# Tuning a minibinder against an acyl carrier protein

The target is an acyl carrier protein from Lysinibacillus. Its binding site is largely helical, a patch of aromatic and aliphatic side chains bordered by acidic ones.

Target sequence: MDIREYVLTSLQEKHEIEKLENLDELNYVEEGYVDSFGLVQFVFDLEEQFNITFSDEEMMSKDFQIVGKLIQLIEDKLSNL

Starting minibinder, 75 residues: MSERNRKRARRTGIFLQIDKDLGLDVREPFIKYIRKFAPIATPDEQELVDNMWEIADEAGDNAEEIIRRLFELAQ

Computed backbone of the complex, before any changes:
Amino acid sequence: MDIREYVLTSLQEKHEIEKLENLDELNYVEEGYVDSFGLVQFVFDLEEQFNITFSDEEMMSKDFQIVGKLIQLIEDKLSNL
Amino acid sequence: MSERNRKRARRTGIFLQIDKDLGLDVREPFIKYIRKFAPIATPDEQELVDNMWEIADEAGDNAEEIIRRLFELAQ
């Protein structure tokens, strides 16, 4: 249940990530790793994997589409259990 | 509709709203969404697929109406 590993592995399944540095700053939507359908599915997958719930406000935030910010959000939700 | 179906409609609306706010087309990605979702939809989810097609047909290119109908469907 490594959060970072799960997120990166899920995104790499369809596309190879060629950068090994600053992955945390990657906007995985703008870079084309997911489309609108893939993003909705990804959110459901994350909630099921980590047993968390994302709010509408969190999903509307630009930070949600940034790998490192998304990972931090998941970590914060799990720490509040 | 089920809670999961309502969540799906709402989240589709959220991400299309983001596209609209960026000045991007909404109808084409919505149609693509339905085409990708429909073949894997469970029997319970088929009602949602039908409603999404109805929205696409009735709203046409009206991005605000597509998004409004998705949020309405999610209630």

All structures and binding outcomes here are computed predictions, with no experimental measurements behind them.

In the starting model, the binder's first helix lays I14 and F15 across a surface that includes target L39, V40, V43, M59 and M60. Binder R4, R10 and R11 form salt bridges with target E48, D56 and E47, respectively. The second helix gathers around target F37. Each variant is made from the best design so far and compared with it.

## R8I

The substitution R8I, in the first helix, is predicted to weaken binding. Arginine lies against target F44 and donates a hydrogen bond to target Q41. Isoleucine keeps only the nonpolar contact, and binder R11 loses touch with target V43. A short, branched hydrocarbon may suit this partly polar spot less well than a flexible chain with a polar tip. R8 stays.

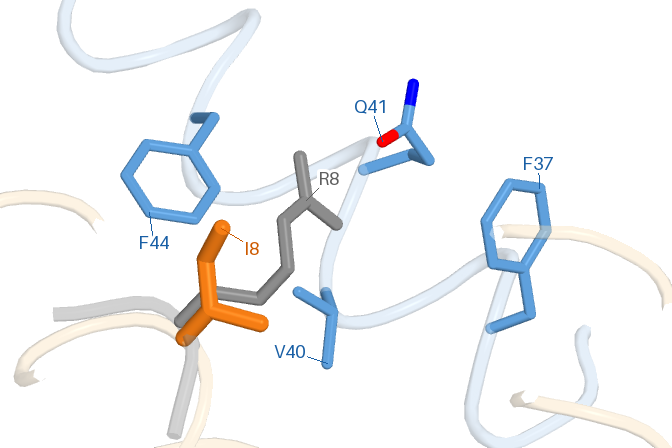
R8I beside target F37, V40, Q41 and F44, with the old side chain in gray, the new one in orange and target residues in blue. In every panel, a dashed line is a polar contact in that particular model; the description keeps to bonds found in a majority of the models.

## K32N

With K32N, in the second helix, the design is predicted to bind more tightly. The lysine has no lasting partner, whereas asparagine forms hydrogen bonds with target D35 and S36. The backbone of binder Y33 also gains a hydrogen bond to target S36. A compact amide can both donate and accept, which plausibly suits these small polar residues. K32N is carried forward.

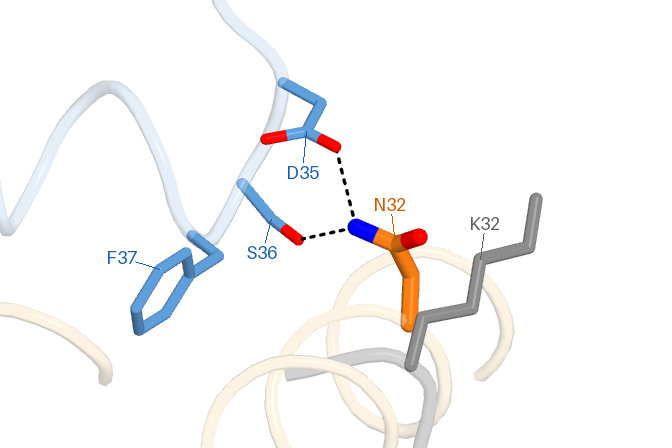
K32N with target D35, S36 and F37.

## R8Q, N32S and I40D

Together, R8Q, N32S and I40D are predicted to be strongly deleterious. Binder Q8 still meets target F44 but lacks the hydrogen bond to target Q41. The shorter S32 gives up the bonds to target D35 and S36, and nearby backbone bonds to target S36 disappear. Binder D40 loses isoleucine's contact with target F37, an aromatic ring that offers little to a carboxylate. The harm cannot be assigned to any one substitution, and none is kept.

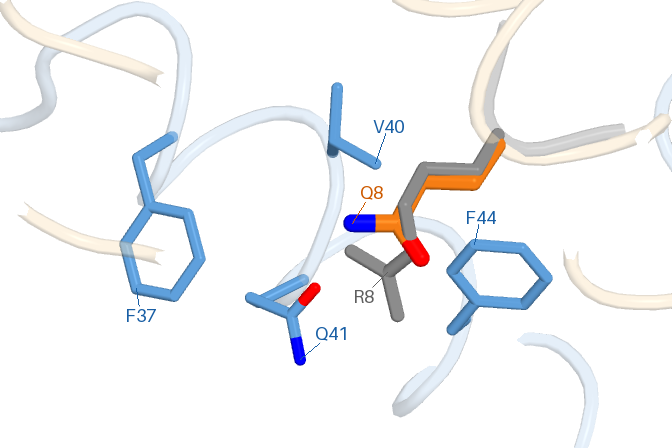
R8Q with target F37, V40, Q41 and F44.

## R4K, K7Y and Q17R

The variant carrying R4K, K7Y and Q17R, all in the first helix, is predicted to bind much more weakly. Binder K4 and Y7 remain against target F44, but the salt bridge from position 4 to target E48 breaks. R17 lacks even the glancing contact that glutamine makes with target M60. On the second helix, binder N32 loses its hydrogen bonds, suggesting a disturbance that spreads across the interface. The set is dropped.

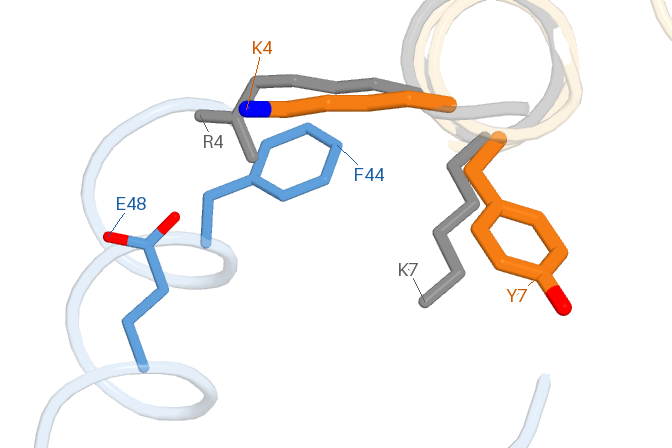
R4K and K7Y near target F44 and E48.

## F15M, K36E and F37Y

Combining F15M, K36E and F37Y is predicted to be very harmful. Binder F15 reaches target L39, V40, V43, M59 and F64, while methionine covers only L39 and V40. K36E replaces a salt bridge to target D35 with a like charge, and binder Y37 preserves the contact with target F37. Reduced hydrophobic coverage and charge repulsion are both reasonable explanations, though this variant cannot separate them. The K32N design remains the best so far.

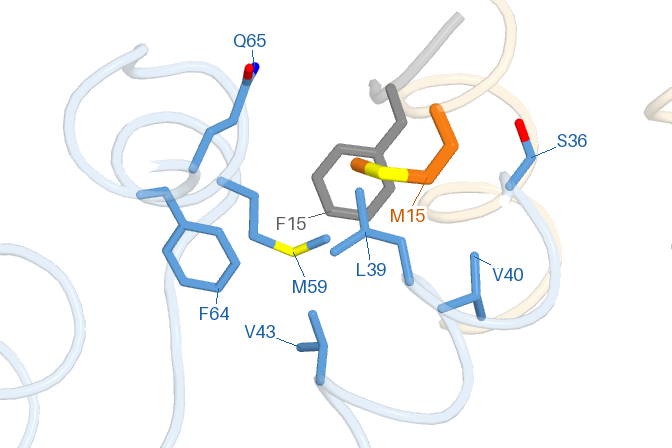
F15M among target residues including L39, V40, V43, M59 and F64.

## N32F, Y33L and F37Y

With N32F, Y33L and F37Y on its second helix, the design is predicted to bind worse. Binder F32 rests against target D35, but its ring cannot replace the amide's hydrogen bonds. L33 still touches target S36 and F37 but loses target V40 and the backbone bond to S36. Binder Y37 again meets target F37. The smaller reach at position 33 may contribute, and the variant is set aside.

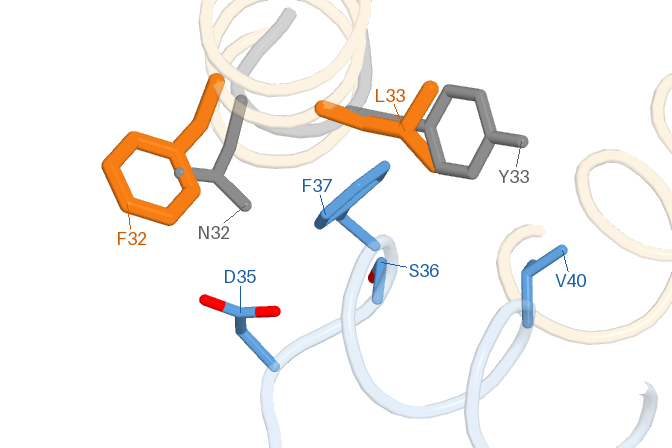
Y33L and N32F with target D35, S36, F37 and V40.

## R11Q, F15A and Y33E

The substitutions R11Q, F15A and Y33E are predicted to be deleterious. Binder Q11 cannot form the salt bridge to target E47, A15 leaves the hydrophobic patch, and E33 retains only target F37. The binder shifts, bringing its T12, A15 and L16 against target F37, while its R4 and R8 lose their polar links to target E48 and Q41. Removing large side chains probably loosens the original seating, and the new contacts do not compensate. None of these changes is kept.

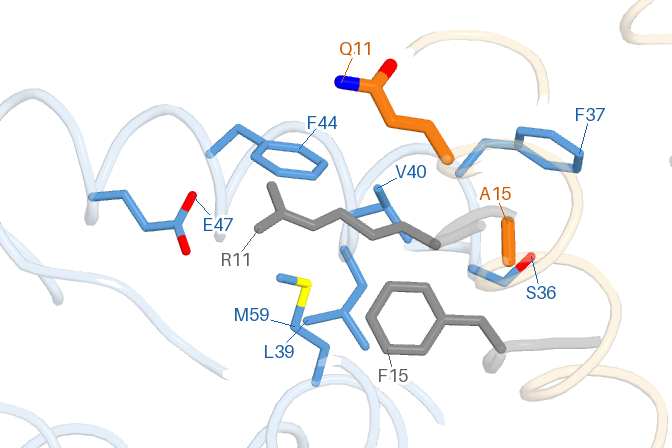
F15A and R11Q with target S36, F37, L39, V40, F44, E47 and M59.

## F37L

On its own, F37L is predicted to be neutral. Leucine touches target F37 just as the binder's phenylalanine does, so an aromatic ring seems unnecessary at this second-helix position. Close contacts from binder R11 to target V43 and binder K36 to target D35 lapse without evident cost. With nothing gained, the phenylalanine stays.

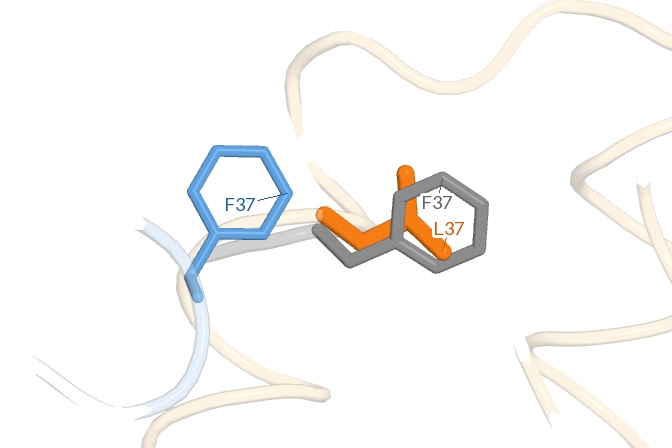
Binder substitution F37L beside target F37.

## R4K, F15K and K36R

A variant with R4K, F15K and K36R is predicted to bind about as well as the best design so far. Binder K4 loses the salt bridge to target E48, while R36 keeps the one to target D35. K15 leaves most of the hydrophobic patch and lies along target V29, S36 and L39. Meanwhile, binder R11 gains a hydrogen bond to the backbone of target F54, and binder L22 meets target E30. These additions may offset the missing ring, but the variant is not adopted.

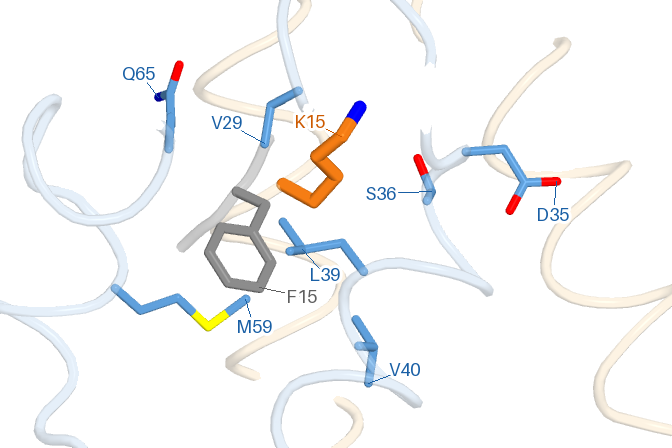
F15K among target residues including V29, S36, L39, V40 and M59.

## L24F

The substitution L24F is predicted to be harmless. This position lies in a binder loop, where neither leucine nor phenylalanine engages the target consistently. Extra hydrophobic surface presumably adds little without a partner, and L24 is retained.

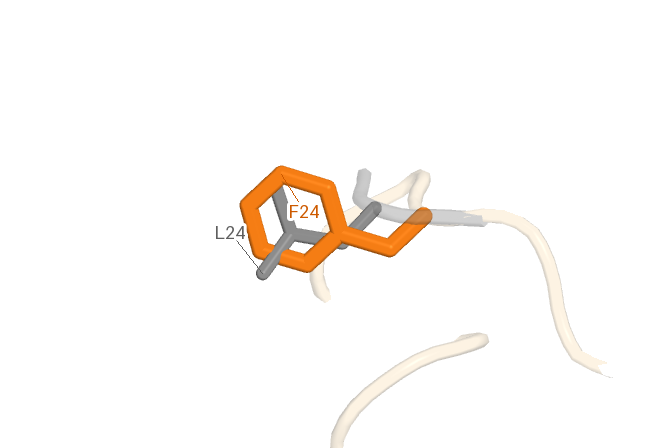
L24F, with no target residue near enough to be drawn.

## R10K, N32Y and K36R

Taken together, R10K, N32Y and K36R are predicted to be neutral. Binder K10 and R36 preserve the salt bridges to target D56 and D35, respectively, suggesting that either basic side chain can serve. Y32 trades asparagine's hydrogen bonds for contact against target D35, so those bonds appear dispensable in this combination. The best design so far is unchanged.

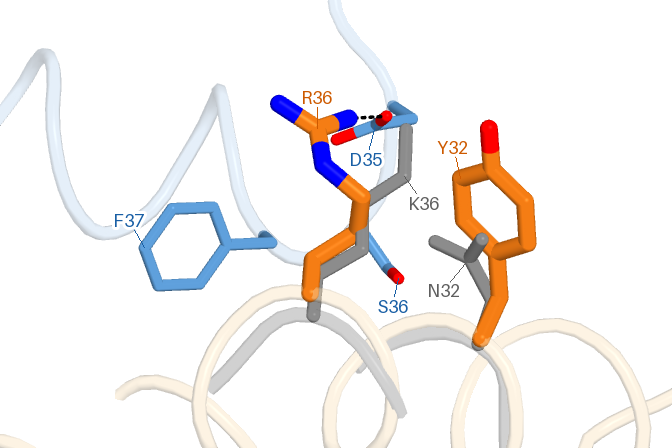
K36R and N32Y near target D35, S36 and F37.

## R11Y, F15D and N32H

With R11Y, F15D and N32H, the design is predicted to bind far worse. Binder Y11 makes broad nonpolar contact but replaces the salt bridge to target E47 with a hydrogen bond. D15 touches only target S36 and L39, and H32 bonds to target D35 but not S36. Removing a positive charge and placing a carboxylate by a hydrophobic patch on an acidic target are both plausible costs. The variant is discarded.

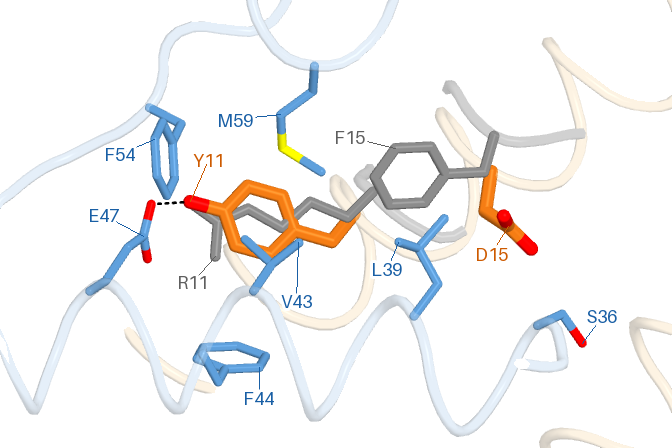
R11Y and F15D with target S36, L39, V43, F44, E47, F54 and M59.

## R8Q

Made alone, R8Q is predicted to leave binding about the same. Glutamine stays against target F44 without bonding to target Q41, and the polar links of binder R4 and N32 also lapse. Since isoleucine and glutamine both lose the Q41 bond, that loss alone is unlikely to explain the R8I result. The earlier harm from R8Q, N32S and I40D probably involves the latter two substitutions. R8 remains in place.

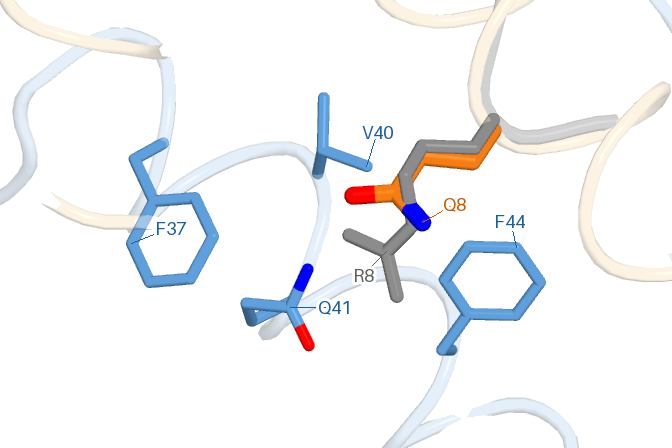
R8Q beside target F37, V40, Q41 and F44.

## R4N, R8E and I14V

The first-helix set R4N, R8E and I14V is predicted to be highly deleterious. Binder N4 only grazes target F44 and has no salt bridge to target E48. E8 loses the bond to target Q41, and the smaller V14 no longer reaches target M59. Binder D19 gains a hydrogen bond to target S36, but binder P29 and N32 lose theirs. A more negative helix is probably a poor match for this acidic surface, and the set is dropped.

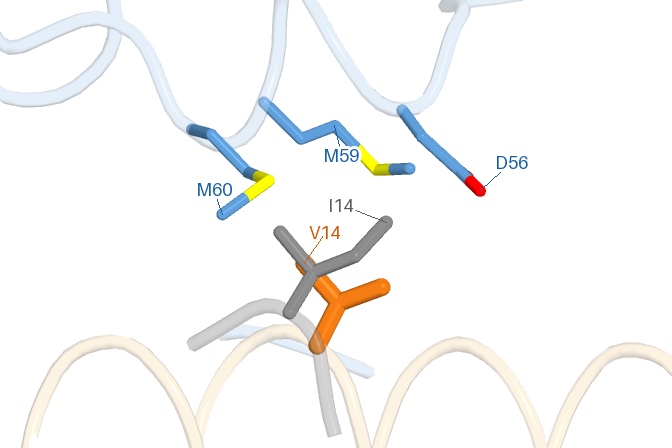
I14V with target D56, M59 and M60.

## K7Y

The K7Y variant is predicted to bind much more weakly. Lysine and tyrosine both lie against target F44, so the local contacts do not explain the result. Farther away, binder P29 and N32 lose their hydrogen bonds, although each also does so in a neutral variant. K7Y could by itself account for the outcome of the earlier combination containing it. K7 stays.

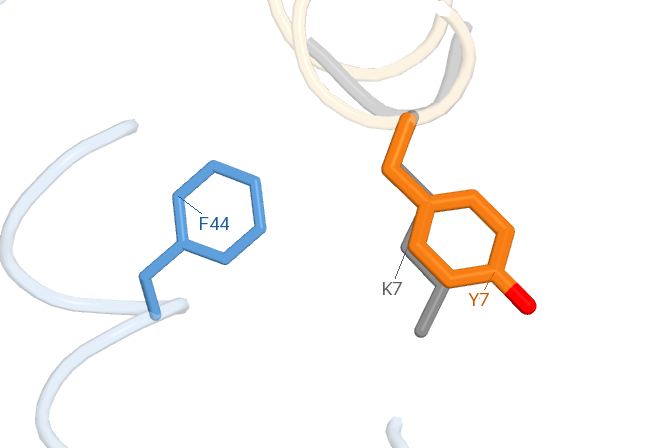
K7Y beside target F44.

## D19Y, P29Q and Q46R

Introducing D19Y, P29Q and Q46R is predicted to be beneficial. Binder D19, on the first helix, has no stable partner, but tyrosine lies across target V29, D35 and S36 and hydrogen-bonds to the backbone of target V34. Binder Q29 keeps proline's backbone bond to target S36, and R46, on the third helix, makes no lasting contact.

Binder L22 now reaches target E30, while binder R11, I18 and N32 let go of target V43, M60 and S36, respectively. Exchanging an acid for a ring with a hydroxyl near target D35 is a plausible source of the gain, but no variant isolates it. All three substitutions are carried forward.

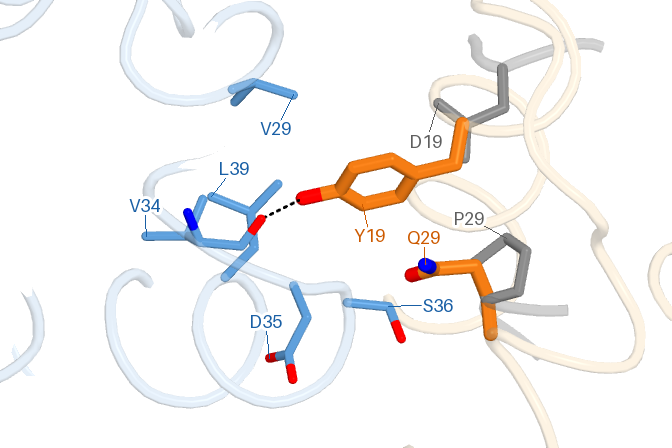
D19Y and P29Q with target V29, V34, D35, S36 and L39.

## R11K, Y19T and Y33L

Against this new best design so far, the variant with R11K, Y19T and Y33L is predicted to bind worse. Binder K11 maintains the salt bridge to target E47 and touches more of the hydrophobic patch. T19, however, swaps tyrosine's broad footprint for a hydrogen bond to target S36, and L33 again loses target V40. The missing rings may outweigh new contacts from binder Q17 and I18 to target M60. The variant is not kept.

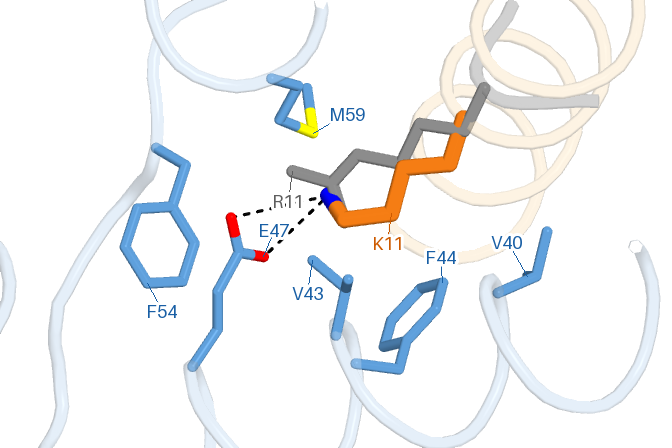
R11K with target V40, V43, F44, E47, F54 and M59.

## Q29H

The second-helix substitution Q29H is predicted to be harmful. Both residues bond to target S36 through their backbone, so the effect may be indirect. Binder Y19 loses its contact with target D35 and moves its hydrogen bond from the backbone of target V34 to that of S36. Histidine may unsettle that tyrosine, at a cost that regained bonds from binder N32 and Y33 to target S36 do not repay. Q29 is retained.

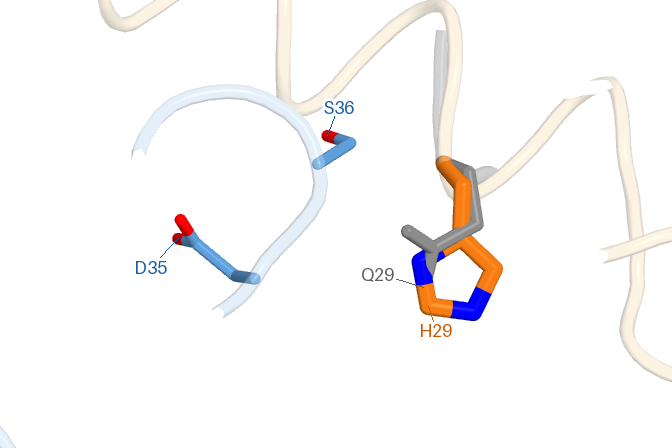
Q29H near target D35 and S36.

## The design with D19Y, P29Q, K32N and Q46R

The best design overall carries D19Y, P29Q, K32N and Q46R. It is predicted to bind more tightly than the start, and its interface is modelled with confidence.

Final sequence: MSERNRKRARRTGIFLQIYKDLGLDVREQFINYIRKFAPIATPDERELVDNMWEIADEAGDNAEEIIRRLFELAQ

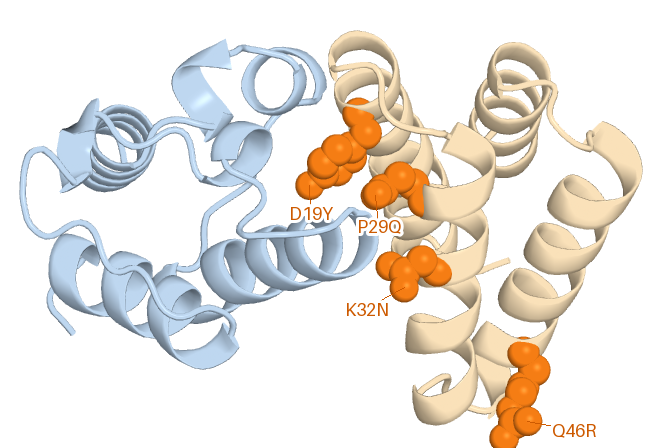
The whole final complex, with the target in pale blue, the binder in pale orange and side chains that differ from the start as orange spheres.

## What this target wants from a binder

The predictions favor long, basic side chains facing the target's acids. Binder positions 4, 10, 11 and 36 pair with target E48, D56, E47 and D35, while binder K7 and R8 lie against target F44. At the hydrophobic center, the favored design uses I14, F15 and Y33, with binder F37 and I40 against target F37. Leucine serves about as well at binder position 37, as does glutamine at 8.

Around target V34, D35 and S36, the predictions favor asparagine at binder position 32, and tyrosine at 19 in the company of Q29 and R46. They disfavor tyrosine at 7, isoleucine at 8 and histidine at 29. Acidic residues at binder positions 8, 15, 33, 36 and 40, and leucine at 33, appear only in variants predicted to bind worse, so they look best avoided, though each is tested only alongside other substitutions.